Target, the ribose 1,5-bisphosphate phosphokinase PhnN from Pseudomonadota: MSDGRLIFLVGPSGAGKDSVLARLRALSRPADRLLVAHRYITRPADAGGENHVALSEHEFLQRRDAGCFALHWQSHGLHYGIGREIDLWLSQGLSVVVNGSRAHAANLAETCPHAEVVEVTAAEATIRQRLLARGREDAAAVEARLARNRKLADCPASLRILNEGSLDEAALALLAWARRAPQPTCQD

Starting design, an 87-residue minibinder: GLRKKLAKLPKEILLEVEEKYGKDFGGAFQEADDKLSDEEFKKLPREEILSVFVEALDYMEDNGYPNLKEVEEKVEKYVEEWLKENS

The predicted pose of the binder on its target:
């Protein structure tokens, strides 16, 4: 009997993290005992993008001050939270995937020491080719994206998934890894 | 369109646009800047800030945001007014 795994999913710009996460949601079955945590966001529920839990700013701040979020942050005028219900899910043996960031992962040892970081990545040449093929950015902007990716490249990760072709393969690799027993970290 | 007009703006004006309209991008900025704090975002070089704007617009388009056209029109109008005064 053991707690479920807390999985913090990260990935550089252009590597397809959100697409892999969407495929994971579609492919997972009840027997996998895995949930993707919804985020609480101070934005209308029907505003597009992700399927989040909408809160007014007032109610968000009340819950924050009452300690109801396991993680919370503010970004570009909005408030974001991961609810403490994940603690209950983990204690019941359900694994939980959180849509995270490499910047947040750098501080996980202090805020969520049990979290395991999984990085969705692709070769830099692959990312460059994808961004240039879209035709929405000039070469200088593409290189600026890649430079930001390099600044965060040393994120510690328990698993790196190379998303070079099939989304199904990447999502199934994550799912298969999540079903294994938790691995101890180095230096213990 | 808007991407080309954004590319003409100095850093200070890009930051003004983000401060005024960032909330209207509905979280797309956060996905584009890999969840940097707002203070870290402001310290980025101009080209990286522009890249975040373009990536945020890409994210909204790719994820079918119903308000994308409205946001583009609002921001474009603001940017066009600035460009007229500085041309």
């Amino acid at each position: 009997m053991s707690d479920g795994r807390l999985i913090f999913l990260v990935g550089p710009s252009g590597a397809g993290k959100d697409s892999v996460l969407a495929r994971l949601r579609a492919l997972s079955r009840p027997a996998d005992r895995l949930l993707v945590a919804h985020r609480y966001i101070t934005r209308p529920a029907d505003a597009g993008g992700e399927n989040h839990v909408a809160l007014s700013e007032h109610e968000f701040l009340q819950r924050r001050d009452a300690g109801c979020f396991a993680l919370h942050w503010q970004s570009h005028g909005l408030h974001y939270g991961i609810g403490r219900e994940i603690d209950l899910w983990l204690s019941q043996g359900l694994s939980v995937v959180v849509n995270g960031s490499r910047a947040h992962a750098a501080n996980l040892a202090e805020t969520c020491p049990h979290a395991e970081v999984v990085e969705v990545t692709a070769a830099e040449a692959t990312i460059r080719q994808r961004l240039l093929a879209r035709g929405r950015e000039d070469a200088a902007a593409v290189e600026a994206r890649l430079a930001r990716n390099r600044k965060l490249a040393d994120c510690p990760a328990s698993l790196r998934i190379l998303n070079e072709g099939s989304l199904d393969e990447a999502a199934l690799a994550l799912l298969a890894w999540a079903r294994r027993a938790p691995q101890p970290t180095c230096q213990d | 369109g808007l991407r080309k007009k954004l590319a003409k703006l100095p850093k200070e004006i890009l930051l003004e646009v983000e401060e005024k309209y960032g909330k209207d991008f509905g979280g797309a900025f956060q996905e584009a800047d890999d969840k940097l704090s707002d203070e870290e975002f402001k310290k980025l070089p101009r080209e990286e800030i522009l890249s975040v704007f373009v990536e945020a617009l890409d994210y909204m388009e790719d994820n079918g945001y119903p308000n994308l056209k409205e946001v583009e029109e609002k921001v474009e109008k603001y940017v066009e007014e600035w460009l007229k005064e500085n041309s």

The site on PhnN is rich in arginine. Target Arg136, Arg145 and Arg148 face acidic side chains on the binder's fifth helix. The binder's third helix and the following loop lie against target Trp73, His76, Tyr80 and the stretch from Gly100 to His104. All structures and outcomes here are computed predictions, with no binding experiment behind them. Each variant is compared with the parent, the best design so far.

Q30Y+D33I+V54D ranks far lower than the starting design. In the parent's third helix, Gln30 and Asp33 hydrogen-bond to target Trp73 and His76, respectively, while fifth-helix Val54 rests against target Glu137. The variant cannot be placed reliably, so the damage is not traceable to one substitution.

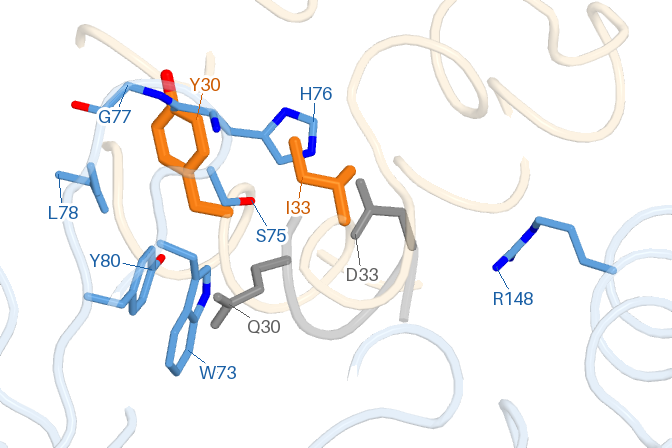
Q30Y and D33I laid onto the parent's pose near target Trp73 and His76, with old side chains gray, new ones orange and target residues blue. Throughout, dashed lines are the polar contacts of just the one model drawn; only those that persist from model to model count as bonds in the text.

With D34E+L36I+F41Y+D62S, predicted affinity decreases. The parent's loop residue Asp34 forms a salt bridge with target Arg102, its Asp62 pairs with target Arg136, and its Phe41 leans on target His76. Serine cannot keep a salt bridge, which may contribute, but the variant's pose is too uncertain to tell.

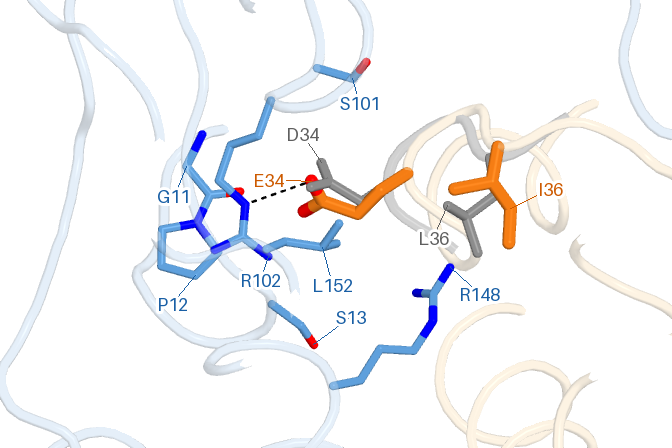
D34E and L36I, with target Ser101, Arg102 and Leu152.

The modelled interaction gets weaker with K23E+L36K+Y59L+E61A. Binder position 23, in the second helix, keeps its backbone hydrogen bond to target His76, and positions 36 and 59 are marginal to begin with. Likelier costs are the lost salt bridge from binder Glu61 to target Arg136 and the lost packing of binder Gln30 against target Trp73.

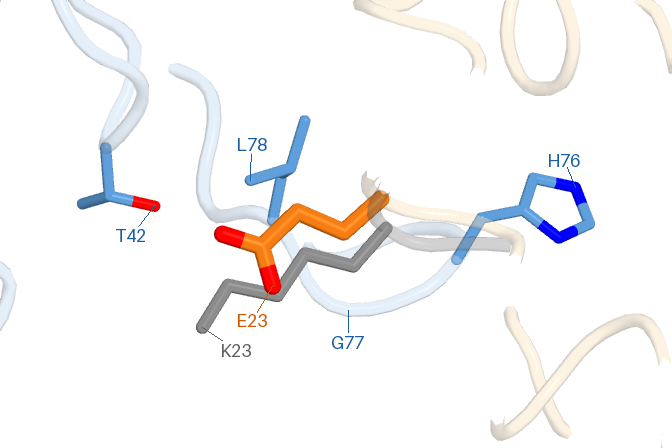
K23E beside target His76, Gly77 and Leu78.

G22Y+K23T+N67Y sharply decreases predicted affinity. In the parent, Gly22 grazes target His76, Lys23 lies against target Leu78, and Asn67 just reaches target Ala47. An aromatic ring in place of glycine might crowd this edge, though no dependable pose emerges to confirm it.

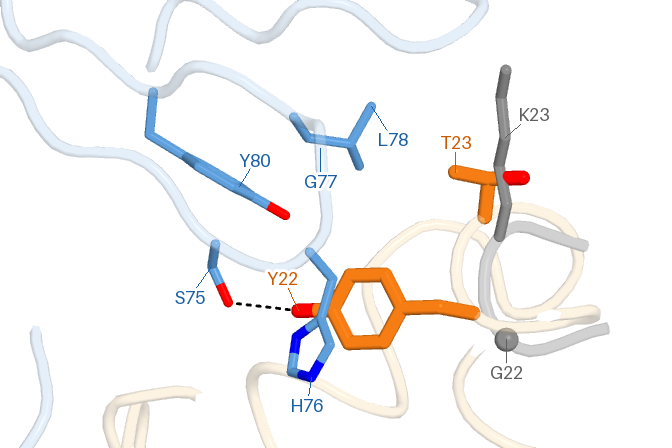
G22Y and K23T near target His76, Leu78 and Tyr80.

G22L+D33S+K35R+S51A ranks about level with the parent, which is retained. Binder Ser33 preserves the hydrogen bond to target His76, suggesting that this contact needs no charge. Binder Arg35 hydrogen-bonds to target Asn99 and His104 but, like lysine, sits near the positive target Arg39. Binder Ala51 gains packing against target Ala144 and Arg145, while binder Gly26 loses its bond to target Arg43. Gains and losses may cancel.

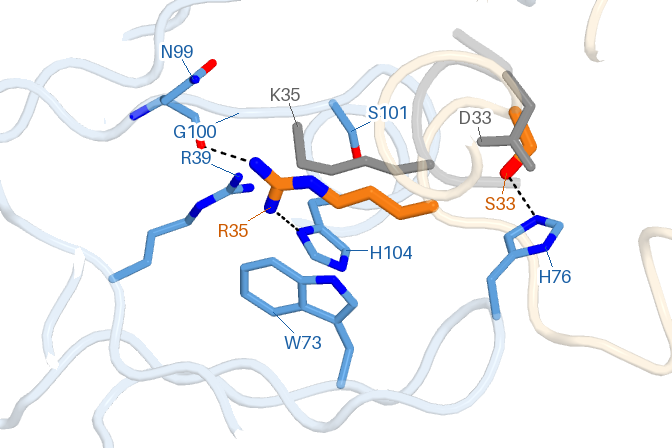
K35R and D33S, with target Arg39, His76, Asn99 and His104.

For A32Y+V54Y+Y65L, the modelled interaction gets much weaker. The parent's Ala32 backbone hydrogen-bonds to target Arg148, and its loop residue Tyr65 covers target Gly48 and Gly49. Added bulk at binder positions 32 and 54, or loss of the flat ring at 65, could be responsible, but the variant has no trustworthy placement.

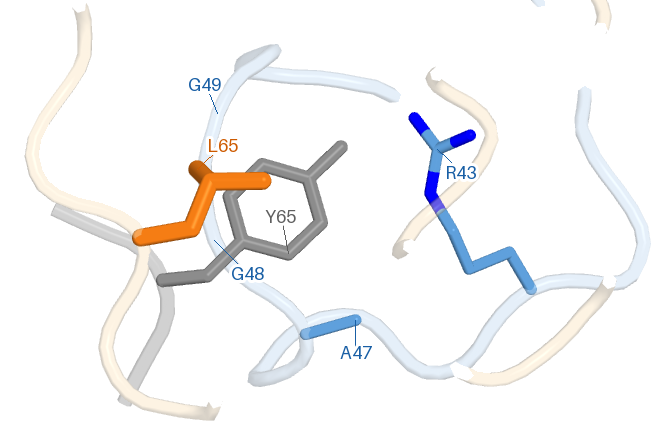
Y65L next to target Arg43, Gly48 and Gly49.

K23Y+Q30W+K35I ranks lower. Binder Trp30 spreads onto target Gly100, Ser101 and His104, the surface that binder Lys35 covers in the parent, and Ile35 makes no lasting contact. Hydrogen bonds from binder positions 23, 30 and 34 to target His76, Trp73 and Ser101 disappear. The larger ring's packing apparently does not repay these polar losses.

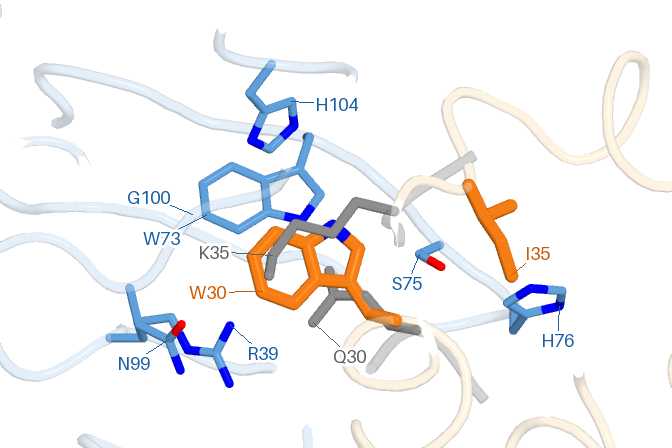
Q30W and K35I among target Arg39, Trp73, Gly100 and His104.

Predicted affinity decreases steeply with G26L+D34T+E47N+E55R. The parent's Glu55, on the fifth helix, hydrogen-bonds to target Ser13 and pairs with target Arg145 and Arg148. Arginine there would face like charges, and binder Thr34 could not keep the salt bridge to target Arg102. Charge mismatch is plausible, although the variant's position remains unresolved.

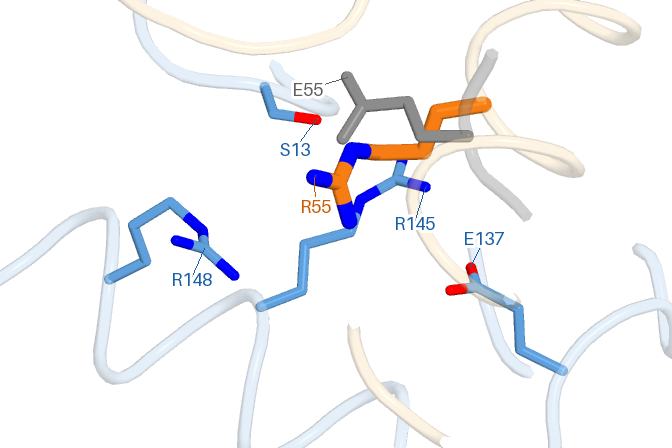
E55R, with target Ser13, Glu137, Arg145 and Arg148.

F29I+D34K+L36D+E55D weakens the modelled interaction. Binder Lys34 gives up aspartate's bonds to target Ser101 and Arg102, and the shorter Asp55 holds target Arg145 but not Arg148. Binder Gln30 also loses hold of target Trp73. New contacts, including a hydrogen bond from binder Asp36 to target Asn107, seem insufficient to compensate.

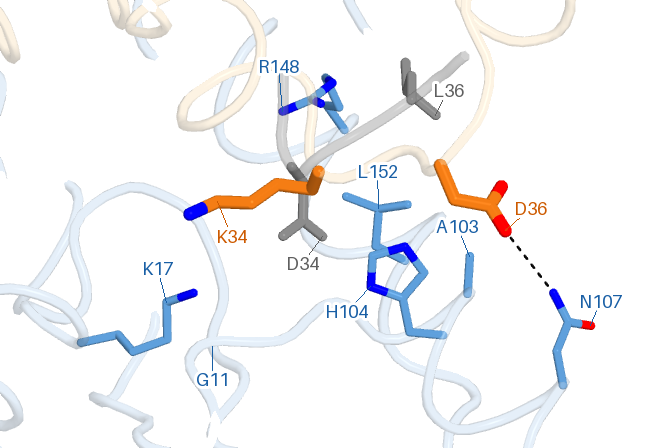
D34K and L36D near target His104, Asn107 and Leu152.

D33N+D38Y+V54N ranks far below the parent. There, binder Asp33 and fourth-helix Asp38 both hydrogen-bond to target His76, and binder Val54 touches target Glu137. Changing both aspartates may disturb the hold on that histidine, but without a credible pose the cause stays open.

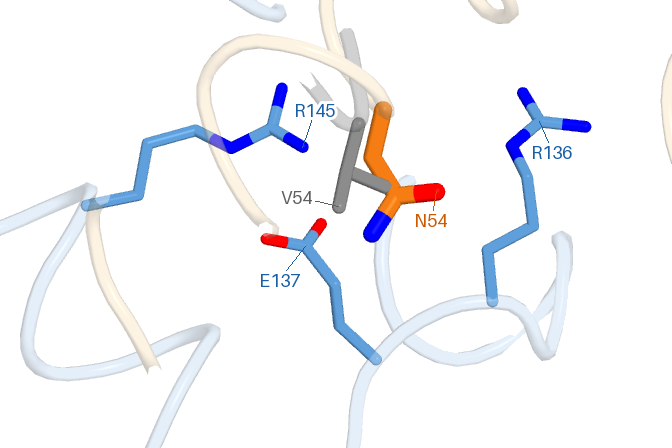
V54N beside target Arg136, Glu137 and Arg145.

With K23E+G27D+F41L+P66A, the design ranks lower. Binder Asp27, in a loop, gains salt bridges to target Arg39 and Arg43 but also approaches the negative target Glu50. Binder Leu41 loses the contact that phenylalanine makes with target His76, and the backbone bonds from binder Gly26 and Asp34 to target Arg43 and Ser101 vanish. The new charge pairs may cost more in fit than they return.

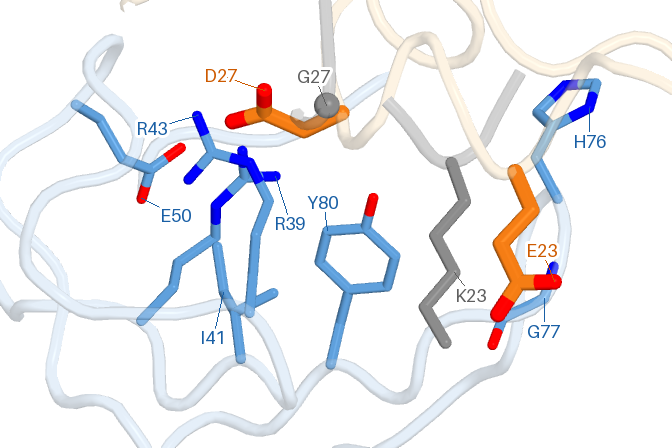
G27D and K23E, with target Arg39, Arg43, Glu50 and Gly77.

Q30Y+K35G+K42R greatly increases predicted affinity and becomes the parent. Binder Tyr30 keeps glutamine's contacts with target Trp73, Ser75 and Tyr80 and adds a hydrogen bond to target Ser101. Binder Gly35 sacrifices packing but removes a positive charge near target Lys17 and Arg39. Its neighbour Asp34 now lies against target Arg102 and forms a backbone bond with target Ala103, perhaps because glycine lets the loop settle. Binder Arg42 has no persistent contact. No substitution is isolated, and Q30Y also appears in the first variant, so any benefit from it depends on context.

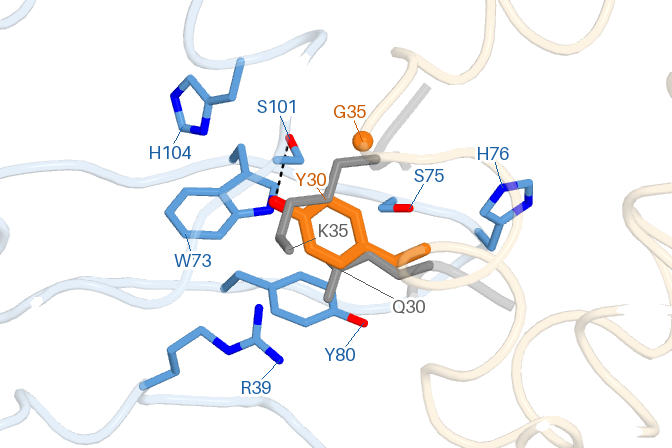
Q30Y and K35G among target Arg39, Trp73, Tyr80 and Ser101.

The modelled interaction becomes far weaker with D34V+D38T+Y59W. Binder Thr38 keeps the bond to the backbone of target His76, and Trp59 stays peripheral. Binder Val34, however, loses the salt bridge to target Arg102, and both it and Tyr30 lack the parent's hydrogen bonds to target Ser101. Removing the aspartate from this polar patch is the likeliest cause.

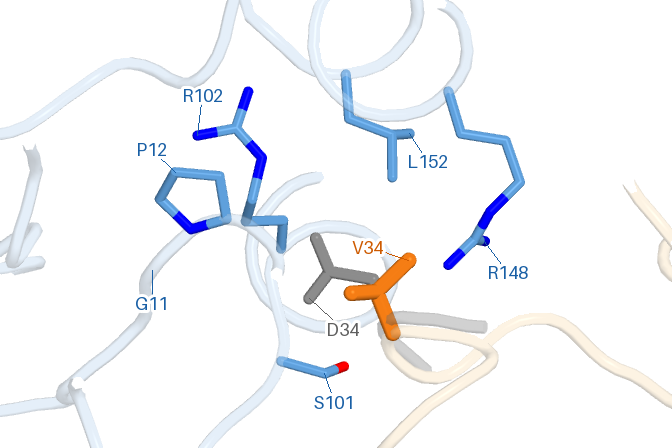
D34V near target Ser101, Arg102 and Leu152.

I13E+E18A+V54D+E55D ranks higher, and all four substitutions are carried forward. Binder Asp55 retains glutamate's bonds to target Ser13, Arg145 and Arg148 with a shorter side chain that may be easier to hold still. Yet binder Ala18 loses a hydrogen bond to target His76, Asp54 sits near the like-charged target Glu137, and binder Glu13 makes no stable contact. The contacts do not explain the gain.

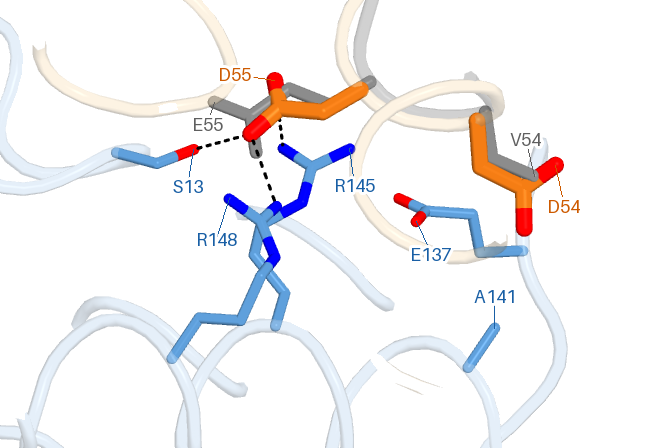
E55D and V54D, with target Ser13, Glu137, Arg145 and Arg148.

K23H+E48Y+D62W+P66A brings a large decrease in predicted affinity. On the binder's fifth helix, Tyr48 keeps its packing but loses the salt bridge to target Lys151, and Trp62 abandons those to target Arg134 and Arg136. Binder His23 and Ala66 gain backbone hydrogen bonds, which are probably outweighed by the missing charge pairs.

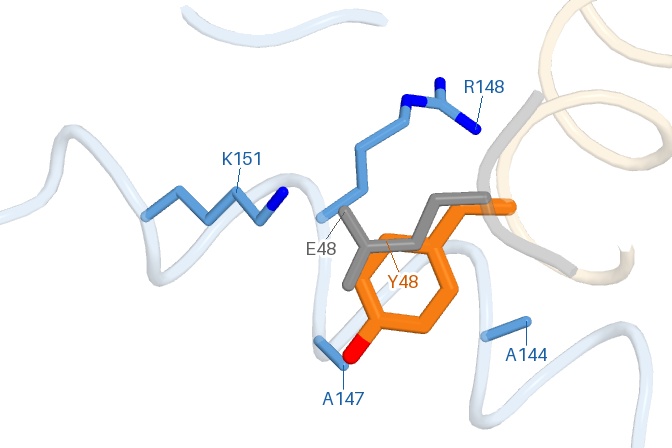
E48Y beside target Ala144, Arg148 and Lys151.

The best design overall carries I13E+E18A+Q30Y+K35G+K42R+V54D+E55D and ranks far higher than the start: GLRKKLAKLPKEELLEVAEKYGKDFGGAFYEADDGLSDEEFRKLPREEILSVFDDALDYMEDNGYPNLKEVEEKVEKYVEEWLKENS

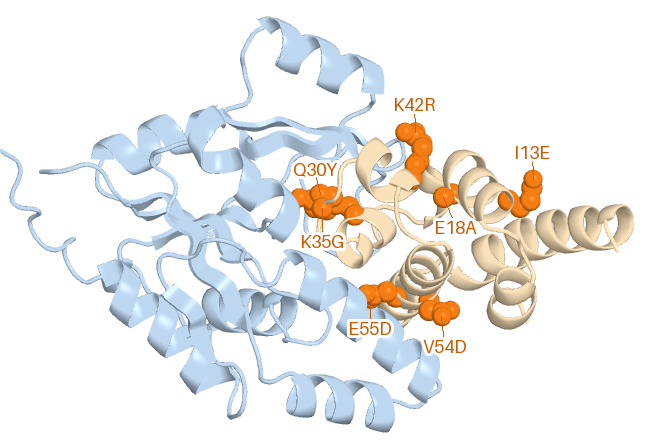
The whole final complex, with the target pale blue, the binder pale orange and side chains that differ from the start as orange spheres.

Against PhnN, the predictions favor an acidic face on the binder's fifth helix. Binder Glu48 pairs with target Lys151, Asp55 with target Arg145 and Arg148, and binder Asp58, Glu61 and Asp62 with the patch formed by target Arg134 and Arg136. Either acidic side chain can make the contacts at binder position 55.

Around the binder's third helix, they favor Tyr30 together with Gly35: a ring that packs and hydrogen-bonds between target Trp73 and Ser101, and a small, uncharged loop residue nearby. Binder position 34 appears to need aspartate for target Ser101 and Arg102, since every variant that replaces it ranks lower, even with glutamate, though always alongside other substitutions. Target His76 is held by binder Phe29 and Phe41 and by hydrogen bonds from binder Asp33 and Asp38, with serine apparently tolerated at 33.

The predictions disfavor combinations that strip or reverse the fifth helix's negative charges, or that put tyrosine at small binder positions such as 22 and 32. They also argue against gaining new packing or salt bridges at the expense of the hydrogen bonds to target Trp73 and Ser101.